# Fitting a nanobody to the loops and strands of a GH18 protein

A site that mixes exposed backbone, hydrophobic side chains and arginines poses an awkward chemical problem. A binder must cover the oily surface while replacing the hydrogen bonds that polar groups lose when water leaves, and it must accommodate the nearby positive charge. Here that site belonged to a GH18 domain-containing protein from Eubacteriales.

Target sequence: MAEKLQNETILVNGYAYPSIAPETLDAWLPSLTFLSAFSYGFTEDGQIIDLQDENLRLPAREAGVQSLLVLTPLDRQGVFNNQLVKALLENIPAQEQLIENLLQIVRVKGFFGVDFDFEFVYAENRDAYTDLVRRARERLNAAGYLVTVALAPKTSADQPGLLYQGHDYGGMGQAANFALLMTYEWGYT

Starting nanobody: EVQLVESGGGLVQAGGSLRLSCAASGSLSNIRTIGWYRQAPGKQRVVVASIIVNLVTYYSNSVKGRFTISRDNAKNTVYLQMNSLKPEDTAVYYCWLLMRSGEEYWGQGTQVTVSS

Predicted starting complex, target first:
């Protein structure tokens, strides 16, 4: 199959759990630029919590679709953990370890990059999150891999702590290679 | 089975320009990244510039604004335009190709020497 990335006009990303039905995945793969394996977690000291996702990565490769490693604050108990985000963002050595571990796993598993998907970040950690993504991009780009970031569209005032008005979009757009707006989710069926 | 052949190296005065070319041949359908590394005398081989998944250009900080990477897909050739050359740019420049599998291919290298 020809490389979809040559067409650079529209990039289509799909998030999938490894539990996706194979026939559903096969039906959608021809329409994707990226298949994002949801999801990997991390520890406070920067270790990666692995995902068994061969049933995503192998079909994607056969279809000519690039796979992304989705990094979320999924903890060892399998729960999304806002305190884990805060702990990581306030610990530079852990962030450096995380970046190096991400590079190793993208190489081993054949991902073309990492998607950062920290859906909740305290306001006081916003700049630290942008800086983490920027440093990850610099490191992964130097090795030939990409970094994307998942951003929620601006919504009501009920979500002011996740994204900061205008500035957060601007800073994160410079920090990552691409921003992915969370307008396309599937993989439950 | 990928072959990379560099050309365009040579001796140039500081402030001058050179254009490196890298012709790729063989099984090219699964390229992730193509670009240039350099190795100065007594130093490690380091990335200079690359085109990642045909979407993103990357430049090391030491060459930003002076070097430009470009690609001619019809000829399977990647170029490095090197302007405002400095003595510290003196190195062997290697064409580098990273396959989707993670496999790397290297050219034999071309010497660039920048003198006054």
């Amino acid at each position: 199959m020809a490389e979809k990335l040559q067409n650079e006009t529209i990039l289509v990303n799909g998030y999938a759990y490894p539990s996706i039905a194979p026939e559903t995945l096969d039906a959608w793969l021809p329409s994707l630029t990226f298949l994002s394996a949801f999801s990997y977690g991390f520890t406070e000291d920067g270790q990666i919590i692995d995902l068994q996702d061969e049933n995503l990565r192998l079909p994607a490769r056969e279809a000519g679709v690039q796979s992304l490693l989705v990094l979320t604050p999924l903890d060892r108990q399998g729960v999304f953990n806002n305190q884990l985000v805060k702990a990581l963002l306030e610990n530079i050595p852990a962030q450096e370890q995380l970046i190096e571990n991400l590079l190793q796993i993208v190489r081993v598993k054949g991902f073309f990059g990492v998607d950062f998907d920290f859906e909740f970040v305290y306001a006081e950690n916003r700049d630290a999150y942008t800086d983490l993504v920027r440093r990850a991009r610099e490191r992964l780009n130097a090795a030939g891999y990409l970094v994307t970031v998942a951003l929620a569209p601006k919504t009501s005032a009920d979500q002011p702590g996740l994204l900061y008005q205008g500035h957060d979009y601007g800073g994160m757009g410079q920090a990552a290679n691409f921003a992915l707006l969370m307008t396309y989710e599937w993989g439950y069926t | 089975e990928v072959q990379l052949v560099e050309s365009g190296g040579g001796l140039v005065q500081a402030g001058g320009s050179l254009r490196l070319s890298c012709a790729a041949s063989g099984s090219l359908s699964n390229i992730r990244t193509i670009g240039w590394y350099r190795q100065a005398p007594g130093k490690q081989r380091v990335v200079v510039a690359s085109i990642i998944v045909n979407l993103v250009t990357y430049y090391s900080n030491s060459v930003k604004g002076r070097f430009t990477i470009s690609r001619d897909n019809a000829k399977n050739t990647v170029y490095l335009q090197m302007n405002s050359l400095k003595p510290e740019d003196t190195a062997v420049y290697y064409c580098w190709l990273l396959m989707r599998s993670g496999e790397e291919y290297w050219g034999q290298g071309t010497q660039v020497t920048v003198s006054s």

All structures were modeled, so every effect on binding is a prediction rather than a measurement. Numbering runs sequentially along each chain, without an antibody scheme.

Initially, the binder's CDR1 loop hydrogen-bonded to the backbone of target G110, F111 and G144. CDR2 covered a patch including target F112, L146 and F178, while CDR3 reached target Y145 and R61. A script made each subsequent design by changing the best one so far, the incumbent.

## The rim and the surface around target Y145

The first design was T57I/E104D, at two positions that had no steady contact with the target. Per the model, the pair probably boosted affinity, and it became the incumbent. Binder I57 packed against target L5 and made a backbone hydrogen bond with target E3, while binder D104 formed a salt bridge with target R107. Binder L55 and Y59 also gained backbone bonds to target L5 and M1, respectively. Securing the target's N-terminus, pairing the charges, or both could explain the gain.

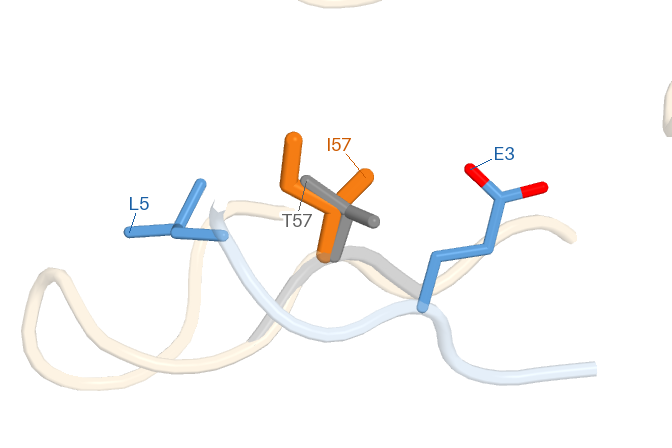
T57I beside target E3 and L5, with the old side chain gray, the new one orange and target residues blue. These views use one predicted model apiece and draw its polar contacts as dashes; a bond that most other predictions lack is treated as absent in the text.

L98Y replaced a leucine that rested on target G144 and Y145. The predicted effect on binding was unfavorable, and leucine stayed. The tyrosine packed against and hydrogen-bonded to target R107 and Y145 but left G144. Its new bonds may not have repaid the cost of shedding water and fitting in a rigid ring.

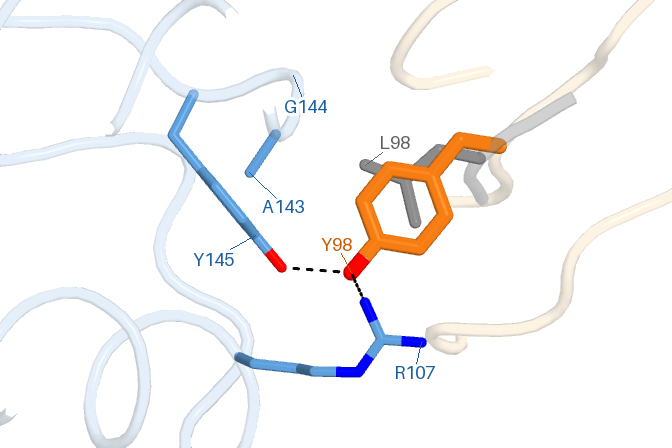
L98Y with target R107, A143, G144 and Y145.

Y58F removed the hydroxyl from a ring lying against target N141 and A142. The computed consequence was weakened binding, so tyrosine was retained. Phenylalanine touched the same two residues, and the contacts did not explain the loss.

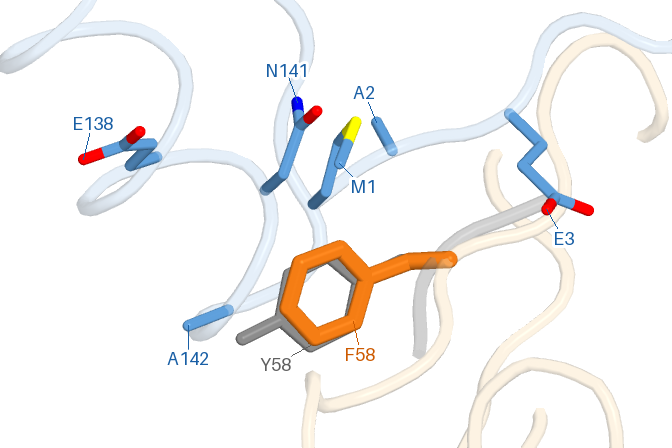
Y58F near target N141, A142 and the N-terminal residues M1 to E3.

V53A trimmed a side chain that touched target F112 and L146. The modeled interaction benefited, and V53A joined the incumbent. Alanine kept only the F112 contact, and binder R100 now reached that ring too. Removing a branched side chain may have let the loops settle more comfortably.

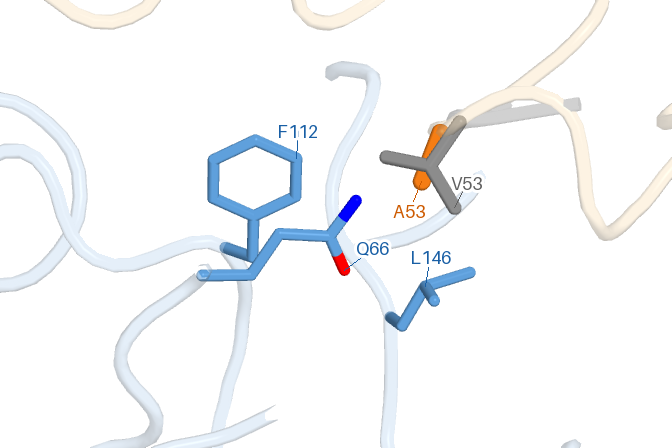
V53A with target Q66, F112 and L146.

## CDR3 and the neighboring contacts

L98M/S101W changed the leucine on target G144 and Y145 and a serine that only grazed target R107. The modeled complex suggested no change in binding versus the incumbent, and neither change was kept. Methionine preserved leucine's contacts, while tryptophan lay against target R61 and G110. Covering more surface apparently brought no net reward in this pair.

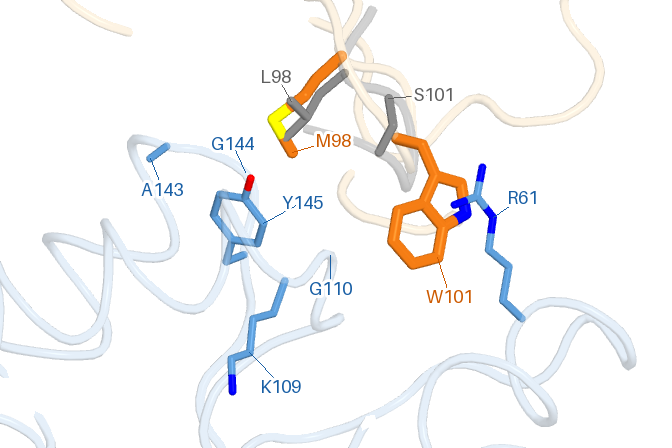
L98M/S101W with target R61, G110, G144 and Y145.

R100S/S101A shortened the arginine on target F112 and removed the hydroxyl from the serine near target R107. In the prediction, this seemed to leave affinity intact, and the incumbent stood. Binder S100 only brushed target Q66 and G110, binder A101 remained marginal, and binder L55 lost contact with target F34. The long arginine therefore looked dispensable, at least in this combination.

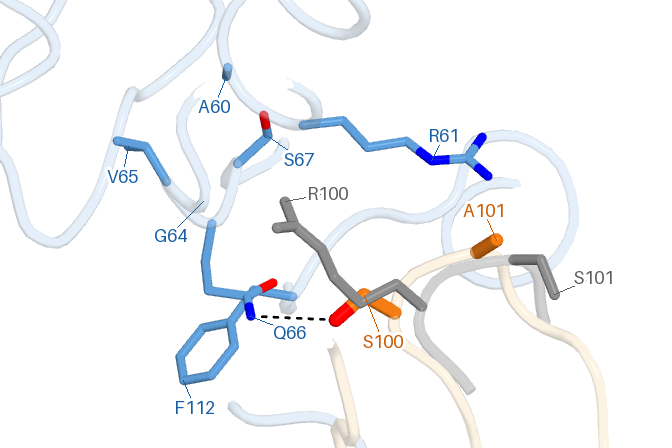
R100S/S101A near target R61, V65, Q66 and F112.

W96Y altered a tryptophan that made only glancing contact with target A143 and G144. Per the model, it probably lowered affinity greatly, and it was discarded. Tyrosine still skimmed target A143, and binder Y37 gained a hydrogen bond to the backbone of target A142. These contacts did not account for so large a loss; tryptophan may have supported the binder's own loop structure.

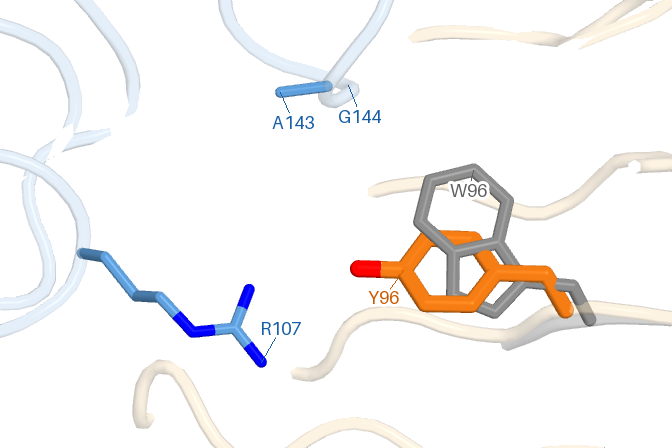
W96Y with target R107, A143 and G144.

## The target's N-terminal segment and the F34–F178 patch

I57Y/R100M replaced the isoleucine that bonded to target E3 and packed against L5, along with the arginine on target F112. The computed effect was unfavorable for binding, and the pair was dropped. Methionine kept the F112 contact, but binder Y57 had no steady partner, and binder L55 lost its backbone bond to target L5. This pointed to a loosened N-terminal segment, although neither change was tested alone.

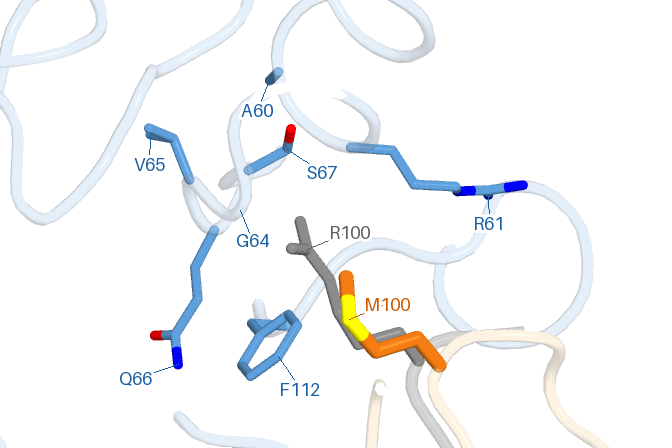
R100M with target R61, V65, Q66 and F112.

L55I rearranged a leucine that sat against target F34 and F178 and shared a backbone hydrogen bond with target L5. The predicted interaction suffered, so leucine remained. Isoleucine kept all those contacts and added target L11, leaving no obvious cause. Branching closer to the backbone may have made the fit less comfortable.

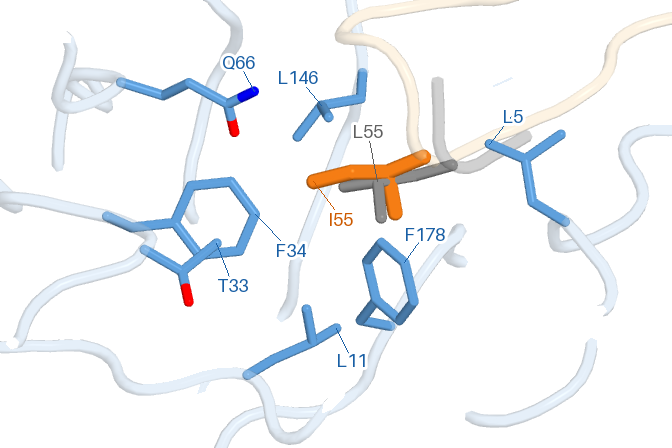
L55I among target L5, L11, F34 and F178.

L55V put a shorter side chain at the same spot against target F34 and F178. The modeled complex suggested much looser binding than the incumbent's, and the change was rejected. Valine retained only target F178, losing both F34 and the backbone bond. It probably combined isoleucine's awkward branching with too little reach.

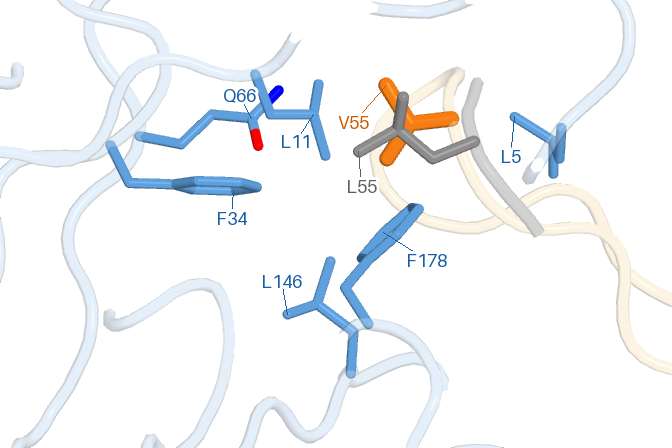
L55V among target L5, L11, F34 and F178.

## The surfaces at target R107 and G144

G102R added a long, charged side chain where glycine had lightly touched target R107 and Y145. The change seemed to diminish predicted affinity and was not kept. Arginine packed against target R107 and V108 and hydrogen-bonded to the latter's backbone. Repulsion between the arginines, or the loss of glycine's flexibility, could have outweighed those additions.

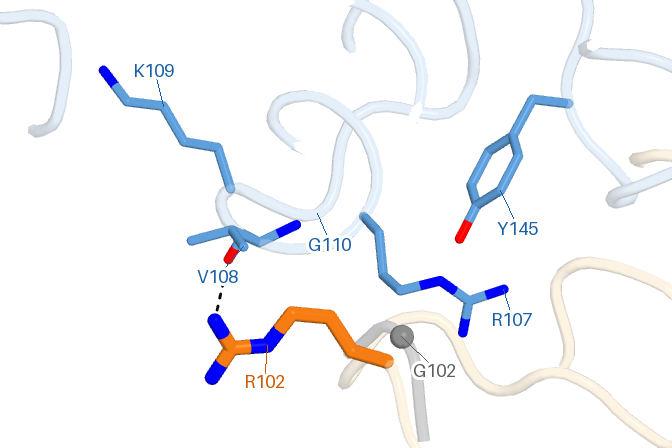
G102R with target R107, V108, K109 and Y145.

I52T made a smaller, more polar residue of the isoleucine nestled against target N141, G144, Y145 and L146. Per the model, affinity probably fell sharply, and the incumbent stood. The variant could not be placed reliably on the target, so its contacts were unknown. Isoleucine had plausibly been a central hydrophobic anchor.

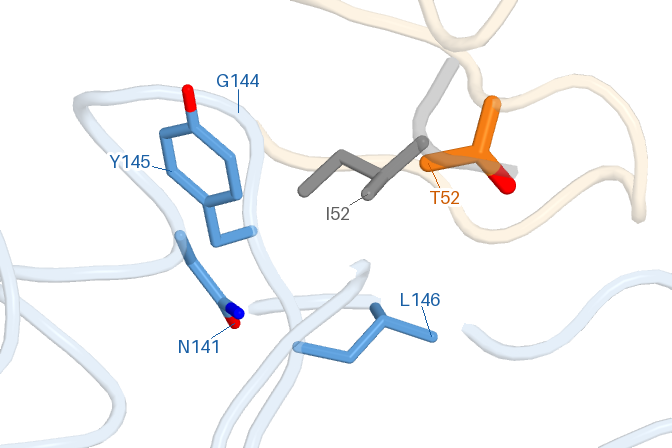
I52T laid onto the earlier design's pose, with target N141, G144, Y145 and L146.

T33Y/L55F introduced two aromatic rings. The threonine had touched target G144 and hydrogen-bonded to its backbone, while the leucine had engaged target L5, F34 and F178. The predicted effect on binding was strongly unfavorable, and neither change was kept. No trustworthy bound arrangement emerged. Crowding was a possible cause, but this design could not assign it to either position.

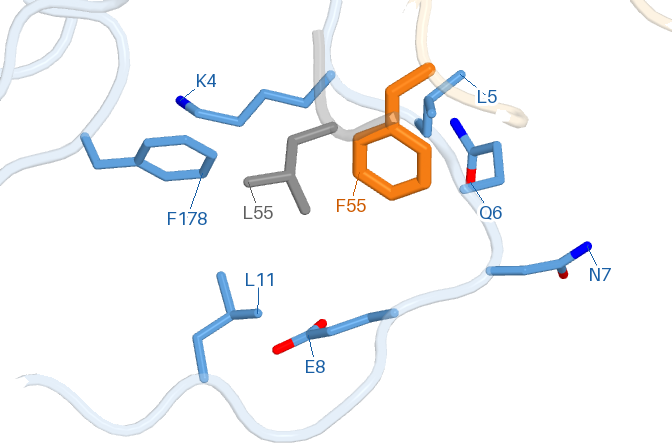
L55F laid onto the earlier design's pose, near target L5, Q6, L11 and F178.

## The CDR2 face

Y58D exchanged the ring on target N141 and A142 for a short carboxylate. The modeled consequence was weaker binding, and tyrosine again stayed. Aspartate touched target A2 and N141 but not A142, while binder Y37 and K64 gained hydrogen bonds to the target backbone. Together with Y58F, this suggested that both the ring and its hydroxyl mattered.

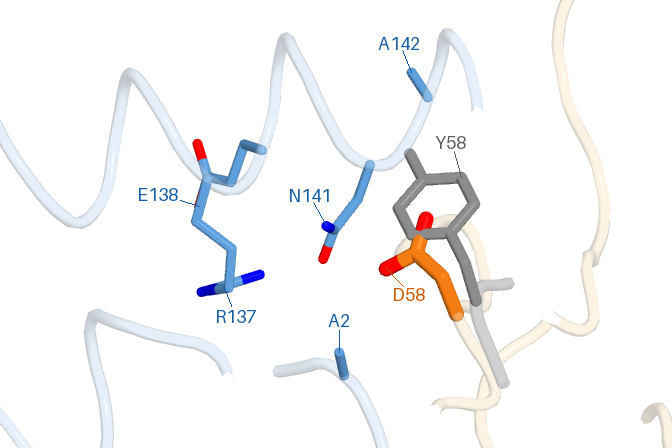
Y58D with target A2, E138, N141 and A142.

L55D placed a negative charge where leucine met the rings of target F34 and F178. The computed interaction suffered badly, and the design was set aside. The model found no dependable placement for the binder. Aspartate is costly to remove from water, and this oily patch probably offered little compensation.

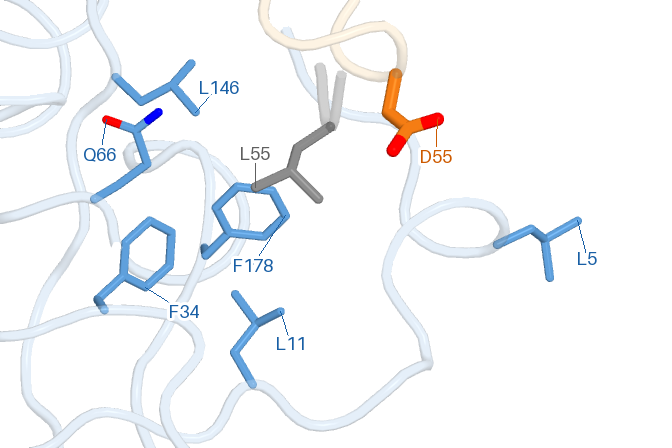
L55D among target L5, F34, L146 and F178.

L55F, now alone, enlarged the leucine that contacted target L5, F34 and F178. The modeled complex suggested far looser binding than the incumbent's, so leucine was retained. Phenylalanine packed against target L5, L11 and F178 but lost F34 and the backbone bond. Binder I57 also lost its hold on target E3 and L5. The ring likely displaced the N-terminal segment, spreading the disruption beyond one position.

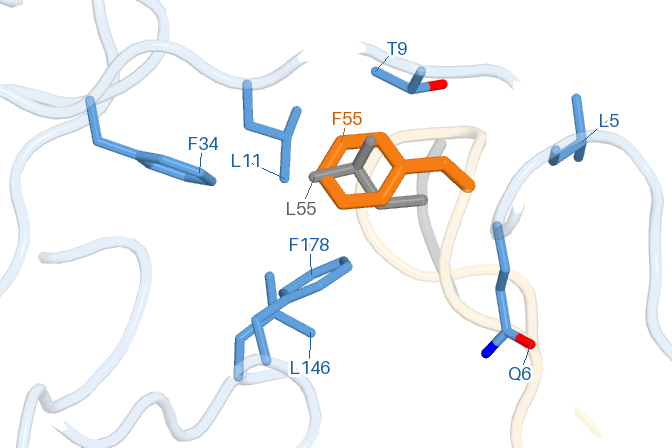
L55F among target L5, L11, F34 and F178.

## CDR1 and the CDR2 turn

R32Q neutralized an arginine that hydrogen-bonded to the backbone of target G110 and F111 and lay against F112 and Y145. The change seemed to enhance predicted affinity and was carried into the incumbent. Glutamine kept both aromatic contacts but bonded instead to the backbone of target F112 and G144. The shorter amide may have bridged these two loops without the cost of partly burying a charge.

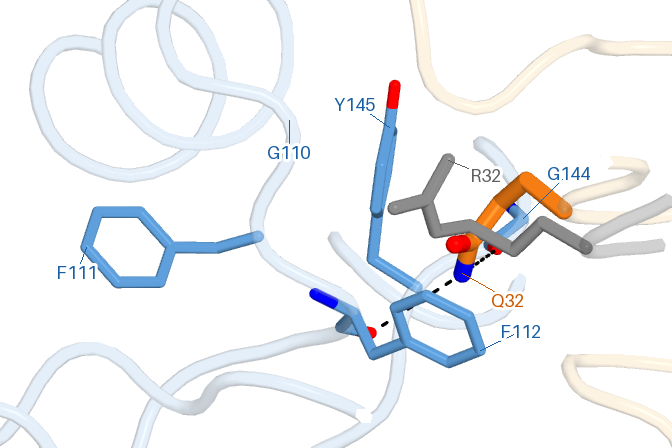
R32Q with target G110, F111, F112, G144 and Y145.

N54G removed the side chain from a residue that scarcely reached target L5. Per the model, affinity probably did not change, and asparagine stayed. Glycine made similarly faint contact, suggesting that this side chain contributed little to the interface.

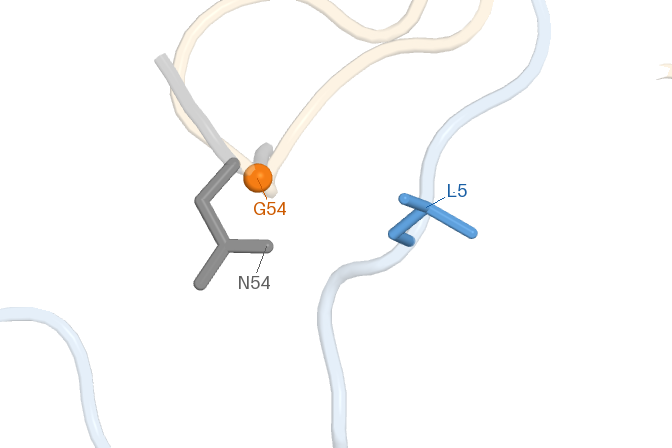
N54G beside target L5.

## The whole interface

The best design overall carried R32Q/V53A/T57I/E104D. It was predicted to bind far better than the starting nanobody, and its interface was modeled with confidence.

Final sequence: EVQLVESGGGLVQAGGSLRLSCAASGSLSNIQTIGWYRQAPGKQRVVVASIIANLVIYYSNSVKGRFTISRDNAKNTVYLQMNSLKPEDTAVYYCWLLMRSGEDYWGQGTQVTVSS

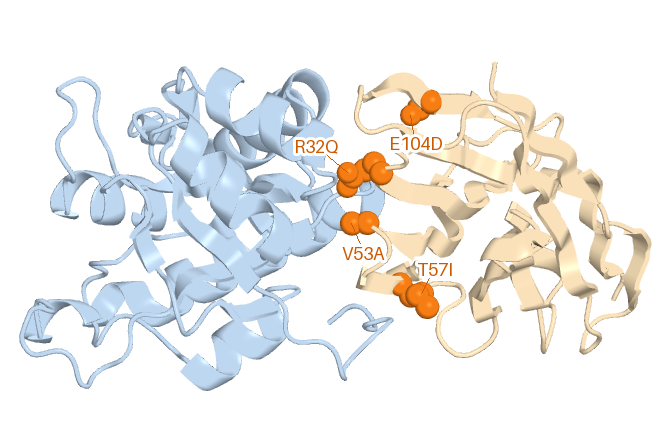
The final complex, with the target pale blue, the binder pale orange and side chains that differ from the start as orange spheres.

The predictions favored a closely fitted hydrophobic CDR2. Binder position 52 preferred isoleucine to threonine against target N141 and G144 to L146. Position 55 needed leucine on target F34 and F178, as the shorter, differently branched, aromatic and charged alternatives all fared worse. Binder position 53 preferred a small alanine, and position 58 a complete tyrosine.

Around that core, the predictions favored hydrogen bonds to the target backbone, supplied by a neutral Q32 and by T33 in the binder's CDR1. Binder I57 and D104 were favored as a pair, one lying along the target's N-terminal segment and the other offering an acid to target R107. In CDR3, W96, L98 and G102 were worth preserving, whereas binder positions 54, 100 and 101 tolerated some variation.

The things to avoid were polar residues at the hydrophobic anchors, bulk that disturbed backbone pairing with the target's N-terminus, and an added arginine beside target R107. Extra contacts alone were a poor guide to predicted affinity, which appeared to depend more on each side chain's size, shape and polarity.